A binder at this site has to satisfy lysines and carboxylates lying close together, mostly on loops, while also covering the nonpolar side chains scattered among them. The site belongs to a bacterial iron-binding zinc finger CDGSH type domain-containing protein, and the binder was an antibody Fv, edited by a script. Every structure and binding effect described here was predicted by computation, not measured.

The target sequence, possibly one domain of the protein: MGKVQIKVNDNGSFRITGDVEMIDAEGNVFPVKPAFSLCRCGLSEKMPYCDGSHKGKFNSIVRAPKED

The starting Fv: VH: EVQLVESGAEVKKPGASVKVSCKASGYNFLNYDMHWVRQAPGQRLEWMGWISIIFGHSKYSQKFQDRVTITRDTSASTAYMELSSLRSEDTAIYYCAREEGYYDEDGDDSFVEYIDYWGQGTLVTVSS VL: QSALTQPASVSGSPGQSITISCTGTSSDIVDIDEVSWFQQHPGKAPKLMLYDVSKRPSGVSSRFSGSKSGNTASLTISGLQAEDEADYYCSSKAKLYVYVFGGGTKLTVL

Numbering is sequential along each chain. Binder residues carry the prefix VH or VL, and unprefixed residues are the target's. Each variant was made from, and compared with, the incumbent, meaning the best design up to that point.

The first edit, VH L30F, enlarged a CDR-H1 leucine that rested against P31. Predicted affinity was essentially unchanged, and the starting design remained the incumbent. The phenylalanine only grazed P31, so its extra surface apparently went unused.

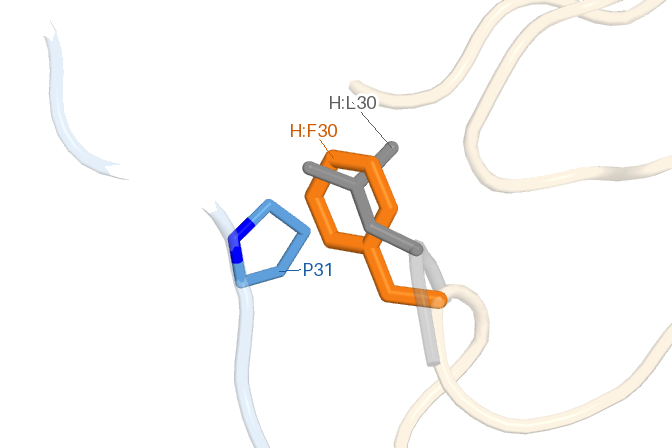
VH L30F beside target P31, with the old side chain gray, the new one orange and the target blue. In every panel, a dashed line is a polar contact in that particular model; the text goes by what most predictions agree on, which may be fewer bonds.

VL Y97D replaced a CDR-L3 tyrosine that lay against E45 and D51 and hydrogen-bonded to D51. Predicted affinity was lower. The aspartate could not be placed with confidence, but trading a ring and a hydrogen-bond donor for a carboxylate beside acidic residues was a plausible cause.

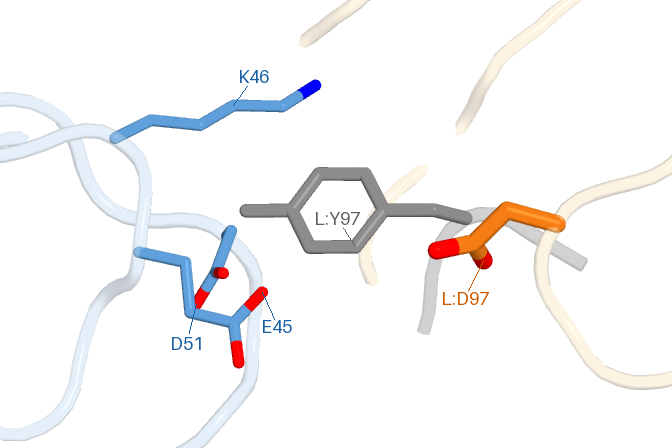
VL Y97D with target E45, K46 and D51.

Back in CDR-H1, VH N31L changed an asparagine that touched K33. This variant had higher predicted affinity and became the incumbent. The leucine kept K33 and also reached P31 and V32, which suggested that a nonpolar side chain covered this largely aliphatic stretch better than an amide did.

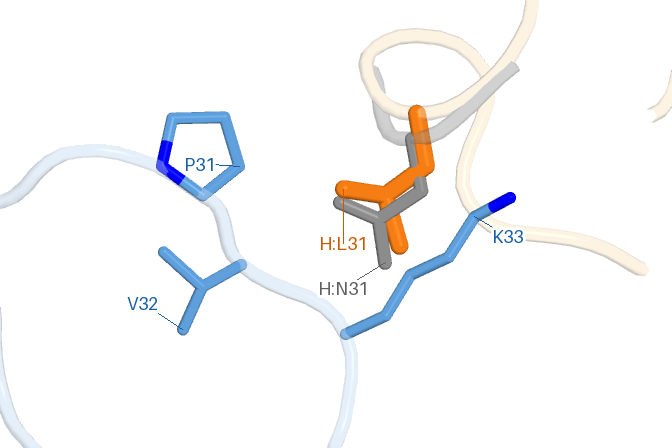
VH N31L along target P31, V32 and K33.

VL Y97H returned to the CDR-L3 tyrosine, now in contact with E45, K46 and D51. Predicted affinity rose, and the edit was kept. Histidine preserved those contacts, including the hydrogen bond to D51, while VH F111 gained contact with S37 and C50, and VH E113 with D51. Perhaps the smaller ring let CDR-H3 settle closer.

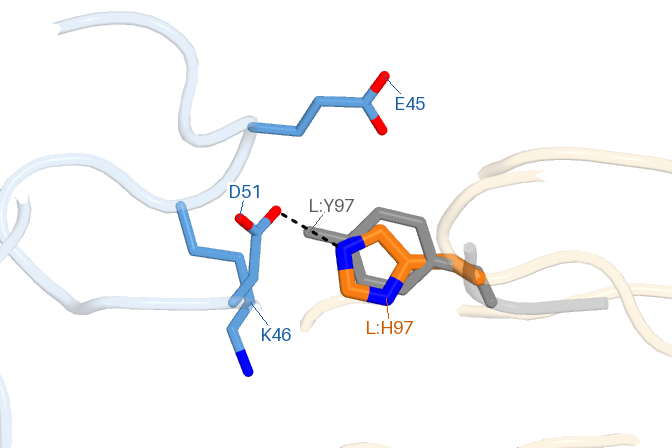
VL Y97H with target E45, K46 and D51.

VH L30V shortened the leucine lying on P31. It made no appreciable difference to predicted affinity and was not retained. Valine still met the proline, so this contact seemed indifferent to the exact size of the hydrophobic group.

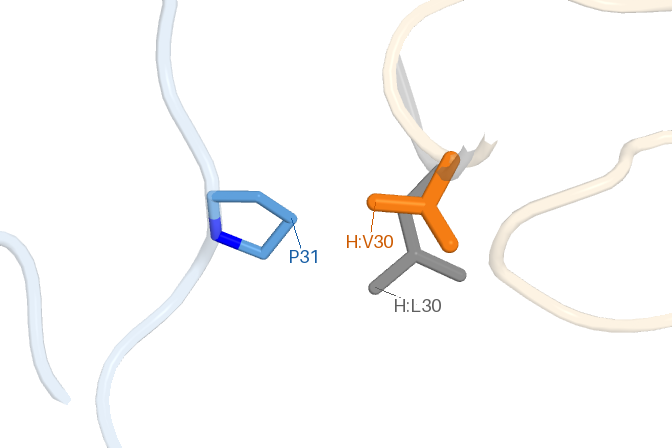
VH L30V beside target P31.

In CDR-H3, VH G101D added a side chain where glycine had only skimmed K33. Predicted affinity was higher, making this the new incumbent. The aspartate formed a salt bridge with K33, a lysine that VH E100 had engaged from the start. Packing shifted elsewhere too, with VH F111 exchanging S37 for G52, but the added charge pair was the simplest explanation.

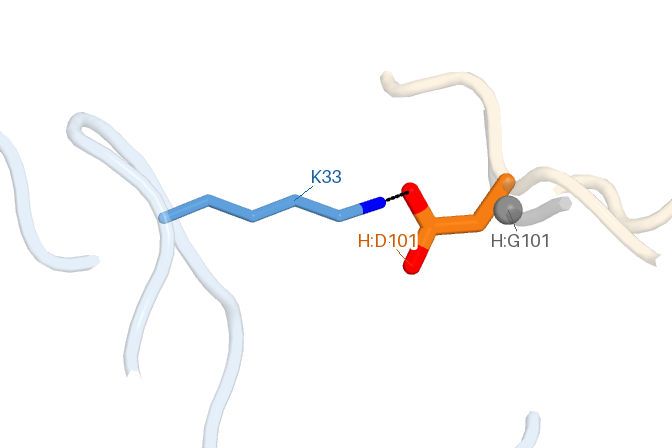
VH G101D beside target K33.

The next variant was VH L31F/D33T/S110L. The leucine had covered P31 through K33, the aspartate had formed a salt bridge with K46, and the serine had scarcely reached N9. Predicted affinity fell. Phenylalanine kept the same partners and the new leucine met N9, while threonine offered K46 a neutral hydrogen bond and some packing. Losing the charge pair may have outweighed the gains, although the edits could not be separated.

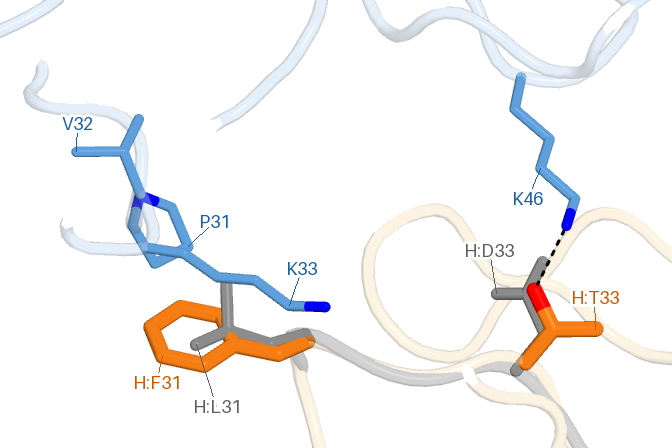
VH L31F/D33T with target P31, V32, K33 and K46.

VL L96P altered a CDR-L3 leucine that touched E45, D51 and S53. Predicted affinity held level, and the incumbent stood. Proline retained only S53, while VH F111 regained S37. The leucine's contacts with the acidic residues were presumably either worth little or compensated.

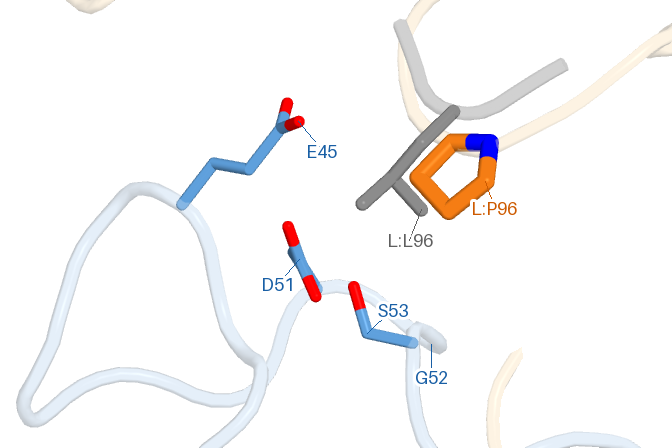
VL L96P with target E45, D51, G52 and S53.

VH Y32Q/Y103D came together with VL L96N. VH Y32 had leaned on K33, VH Y103 had hydrogen-bonded to N9 and lain against R15, and VL L96 had touched E45, D51 and S53. The combination lowered predicted affinity. Glutamine hardly reached K33, aspartate kept R15 but lost N9, and asparagine hydrogen-bonded to S53. Since VL L96 had already proved replaceable, the lost tyrosines were the likelier cause, though neither was isolated.

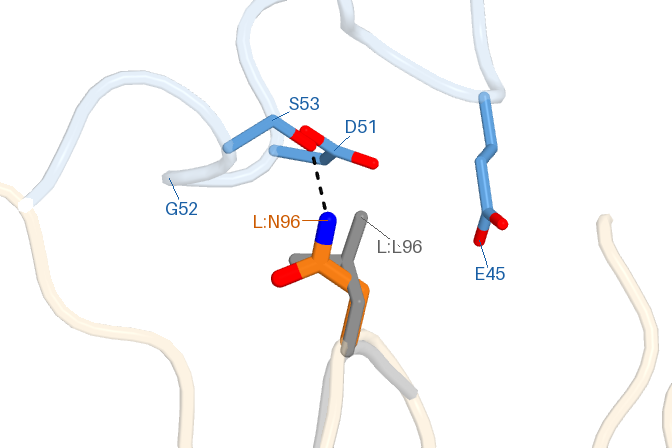
VL L96N with target E45, D51, G52 and S53.

Another variant joined VH F55Y/D109N to VL H97Y. The CDR-H2 phenylalanine had contacted K46, M47 and Y49, the aspartate K55, and the histidine E45, K46 and D51. Predicted affinity was about the same, so nothing was carried forward. VH Y55 hydrogen-bonded to the M47 backbone, VH N109 found no consistent partner, and VL Y97 matched the histidine's contacts. Because this variant undid an earlier favorable edit, the level result may have hidden offsetting effects.

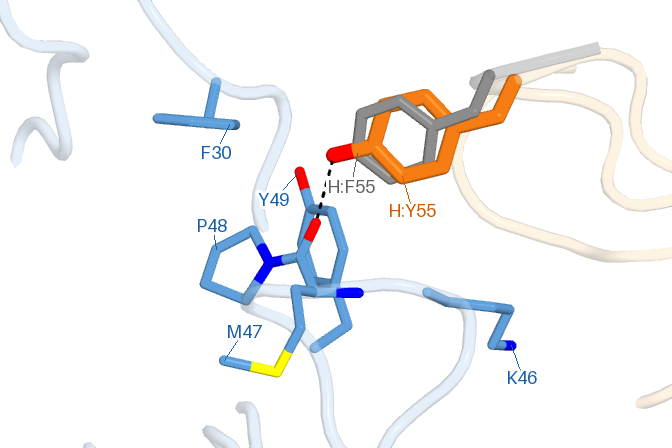
VH F55Y among target F30, K46, M47, P48 and Y49.

VH S52N/H57N was then combined with VL L96P. In CDR-H2, the serine had made only glancing contact with K46 and the histidine with E45, while VL L96 still touched E45, D51 and S53. Predicted affinity came out higher, and all three edits entered the incumbent. VH N57 hydrogen-bonded to the E45 backbone, VH N52 stayed marginal, VL P96 sat against S53, and VH F55 exchanged K46 for F30. Proline alone had been neutral, which pointed toward the CDR-H2 pair and possibly the backbone hydrogen bond, without establishing either edit's share.

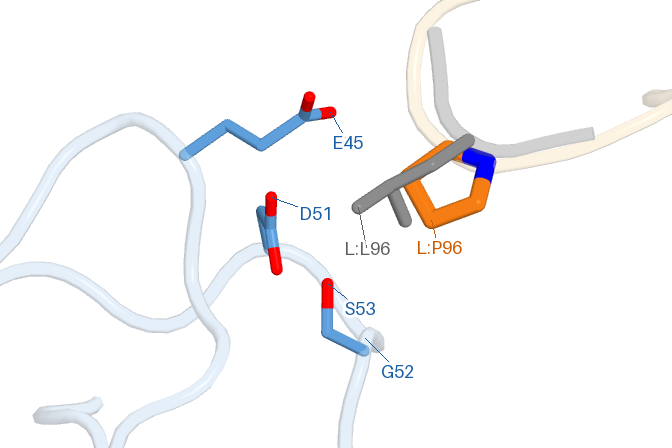
VL L96P near target E45, D51, G52 and S53.

VL P96S replaced that proline, whose partner was S53. Predicted affinity hardly moved, and proline stayed. Serine hydrogen-bonded to S53, so polar and nonpolar contact appeared to serve about equally here.

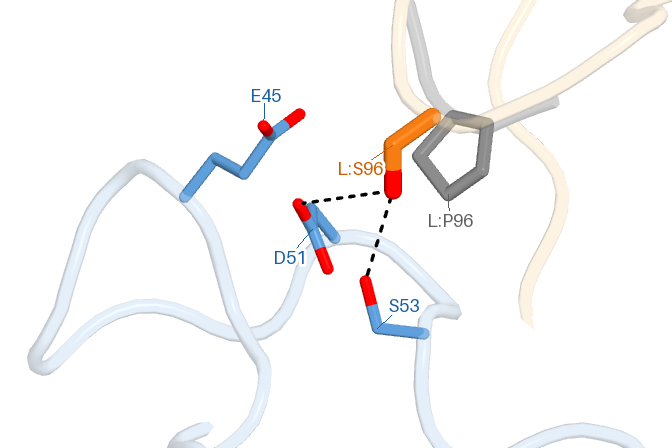
VL P96S with target E45, D51 and S53.

VH F55N removed the ring that nestled against F30, M47 and Y49. The result was lower predicted affinity. Asparagine lost that cluster and merely brushed E45 and K46, probably being too short and polar to cover aromatic rings and a methionine.

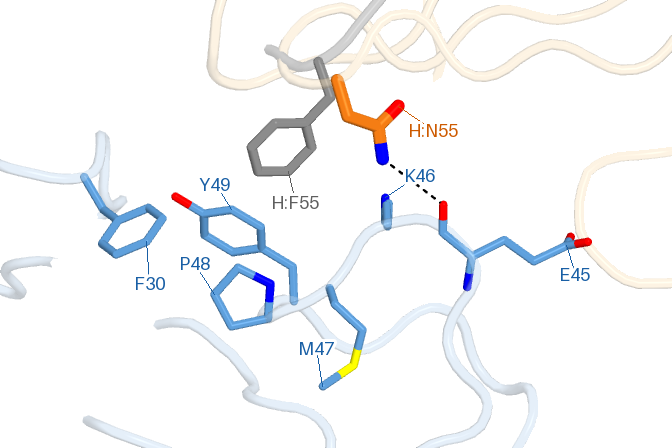
VH F55N among target F30, E45, K46, M47, P48 and Y49.

VH D101L/Y103F/D109G changed three CDR-H3 residues. The first had paired with K33, the second had hydrogen-bonded to N9 and touched R15, and the third had hydrogen-bonded to H54 and touched K55. Predicted affinity was far lower. Phenylalanine still lay against R15, but leucine and glycine made only faint contacts, and the salt bridge and hydrogen bonds were gone. The loop seemed to depend on these polar groups collectively, though only VH D101 had support from a single edit.

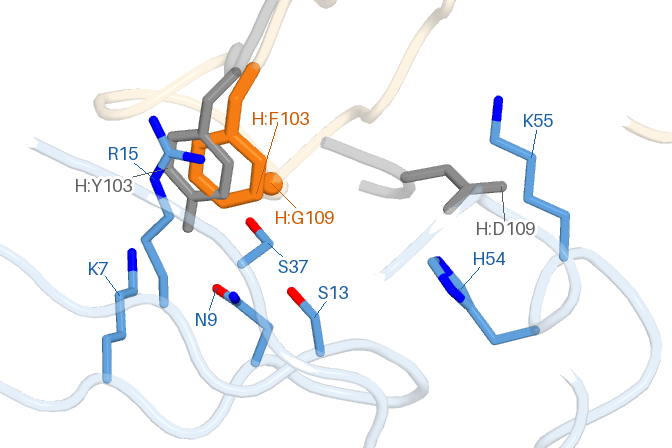
VH Y103F/D109G with target K7, N9, S13, R15, S37, H54 and K55.

VH E113Y exchanged a CDR-H3 glutamate that formed a salt bridge with K46. Predicted affinity dropped. The tyrosine looked well accommodated, packing against K46 and D51 and hydrogen-bonding to K46 and the C50 backbone. Broader neutral contact apparently could not replace the charge.

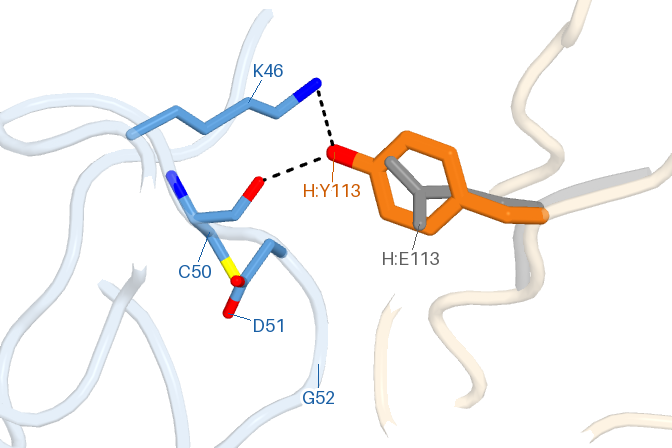
VH E113Y with target K46, C50, D51 and G52.

VH D33L changed the CDR-H1 aspartate that paired with the same lysine. This also gave lower predicted affinity. Leucine lay against K46 without balancing its charge, and neighboring contacts disappeared, including VH F55 with Y49 and VH N57 with the E45 backbone. Together with the earlier threonine variant, this suggested that the carboxylate mattered.

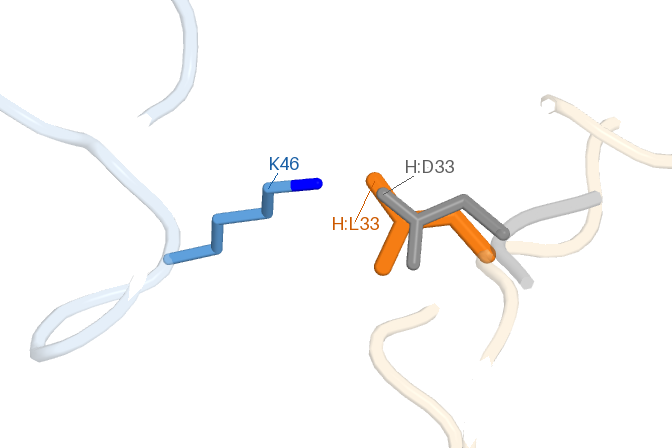
VH D33L beside target K46.

VH I54V trimmed a CDR-H2 isoleucine that spanned P31 and Y49. Predicted affinity stayed much the same, as did the incumbent. Valine reached both residues, so the missing carbon probably contributed little.

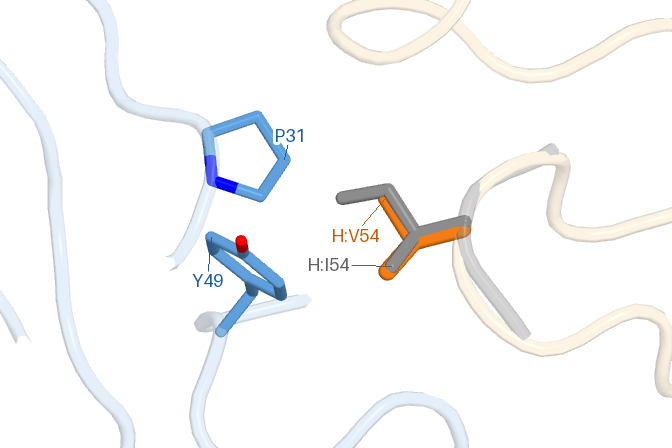
VH I54V with target P31 and Y49.

In VH N52Y/N57H/E105D, the first asparagine had only grazed K46, the second had hydrogen-bonded to the E45 backbone, and the glutamate had scarcely met K7. Predicted affinity was lower than the incumbent's. Tyrosine hydrogen-bonded to the K46 and M47 backbone, but histidine made no lasting contact, and aspartate remained peripheral. VH F55 also lost Y49, and VL H97 lost E45. The bulkier CDR-H2 residues may have disturbed their neighbors, though no single edit could be blamed.

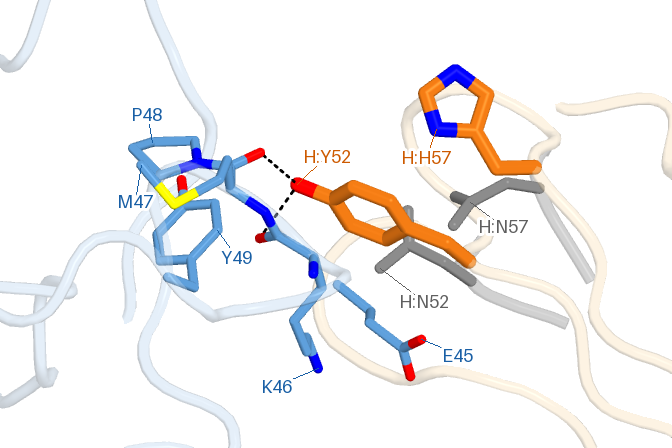
VH N52Y/N57H with target E45, K46, M47, P48 and Y49.

The best design overall carried VH N31L/S52N/H57N/G101D and VL L96P/Y97H. Its predicted affinity was far higher than that of the starting Fv, and its interface was modelled with moderate confidence.

The final Fv: VH: EVQLVESGAEVKKPGASVKVSCKASGYNFLLYDMHWVRQAPGQRLEWMGWINIIFGNSKYSQKFQDRVTITRDTSASTAYMELSSLRSEDTAIYYCAREEDYYDEDGDDSFVEYIDYWGQGTLVTVSS VL: QSALTQPASVSGSPGQSITISCTGTSSDIVDIDEVSWFQQHPGKAPKLMLYDVSKRPSGVSSRFSGSKSGNTASLTISGLQAEDEADYYCSSKAKPHVYVFGGGTKLTVL

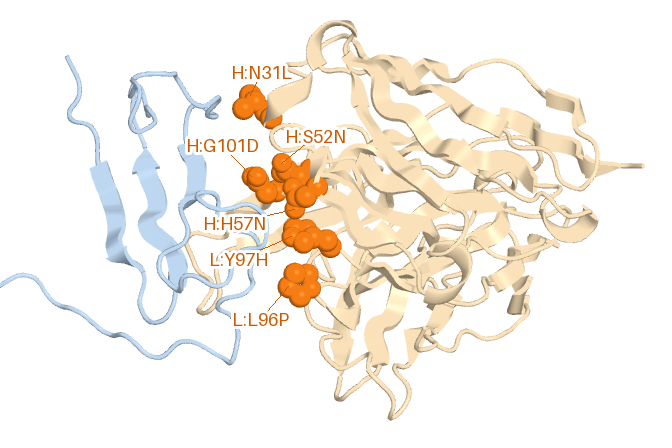
The whole final complex, with the target pale blue, the binder pale orange and side chains that differ from the start as orange spheres.

For this target, the predictions favored carboxylates facing the lysines: VH D33 and VH E113 at K46, and VH D101 at K33. The final model also paired VH E100 with K33, VL E34 with K55 and VH K59 with E45, though those binder positions were never edited. Beside these charges, the predictions favored nonpolar cover, with leucine at VH 31 along P31 through K33 and an aromatic ring at VH 55 against F30, M47 and Y49.

Around E45 and D51, compact hydrogen-bond donors did best, namely histidine at VL 97 and, less certainly, asparagine at VH 57. Combined edits also argued for keeping tyrosine at VH 103, facing N9 and R15. VH 30 and VH 54 tolerated the hydrophobic replacements tried, and VL 96 accepted leucine, proline or serine. The predictions counseled against neutralizing a partner of K46, placing an acid at VL 97, putting a small polar residue at VH 55, or stripping polar groups from CDR-H3.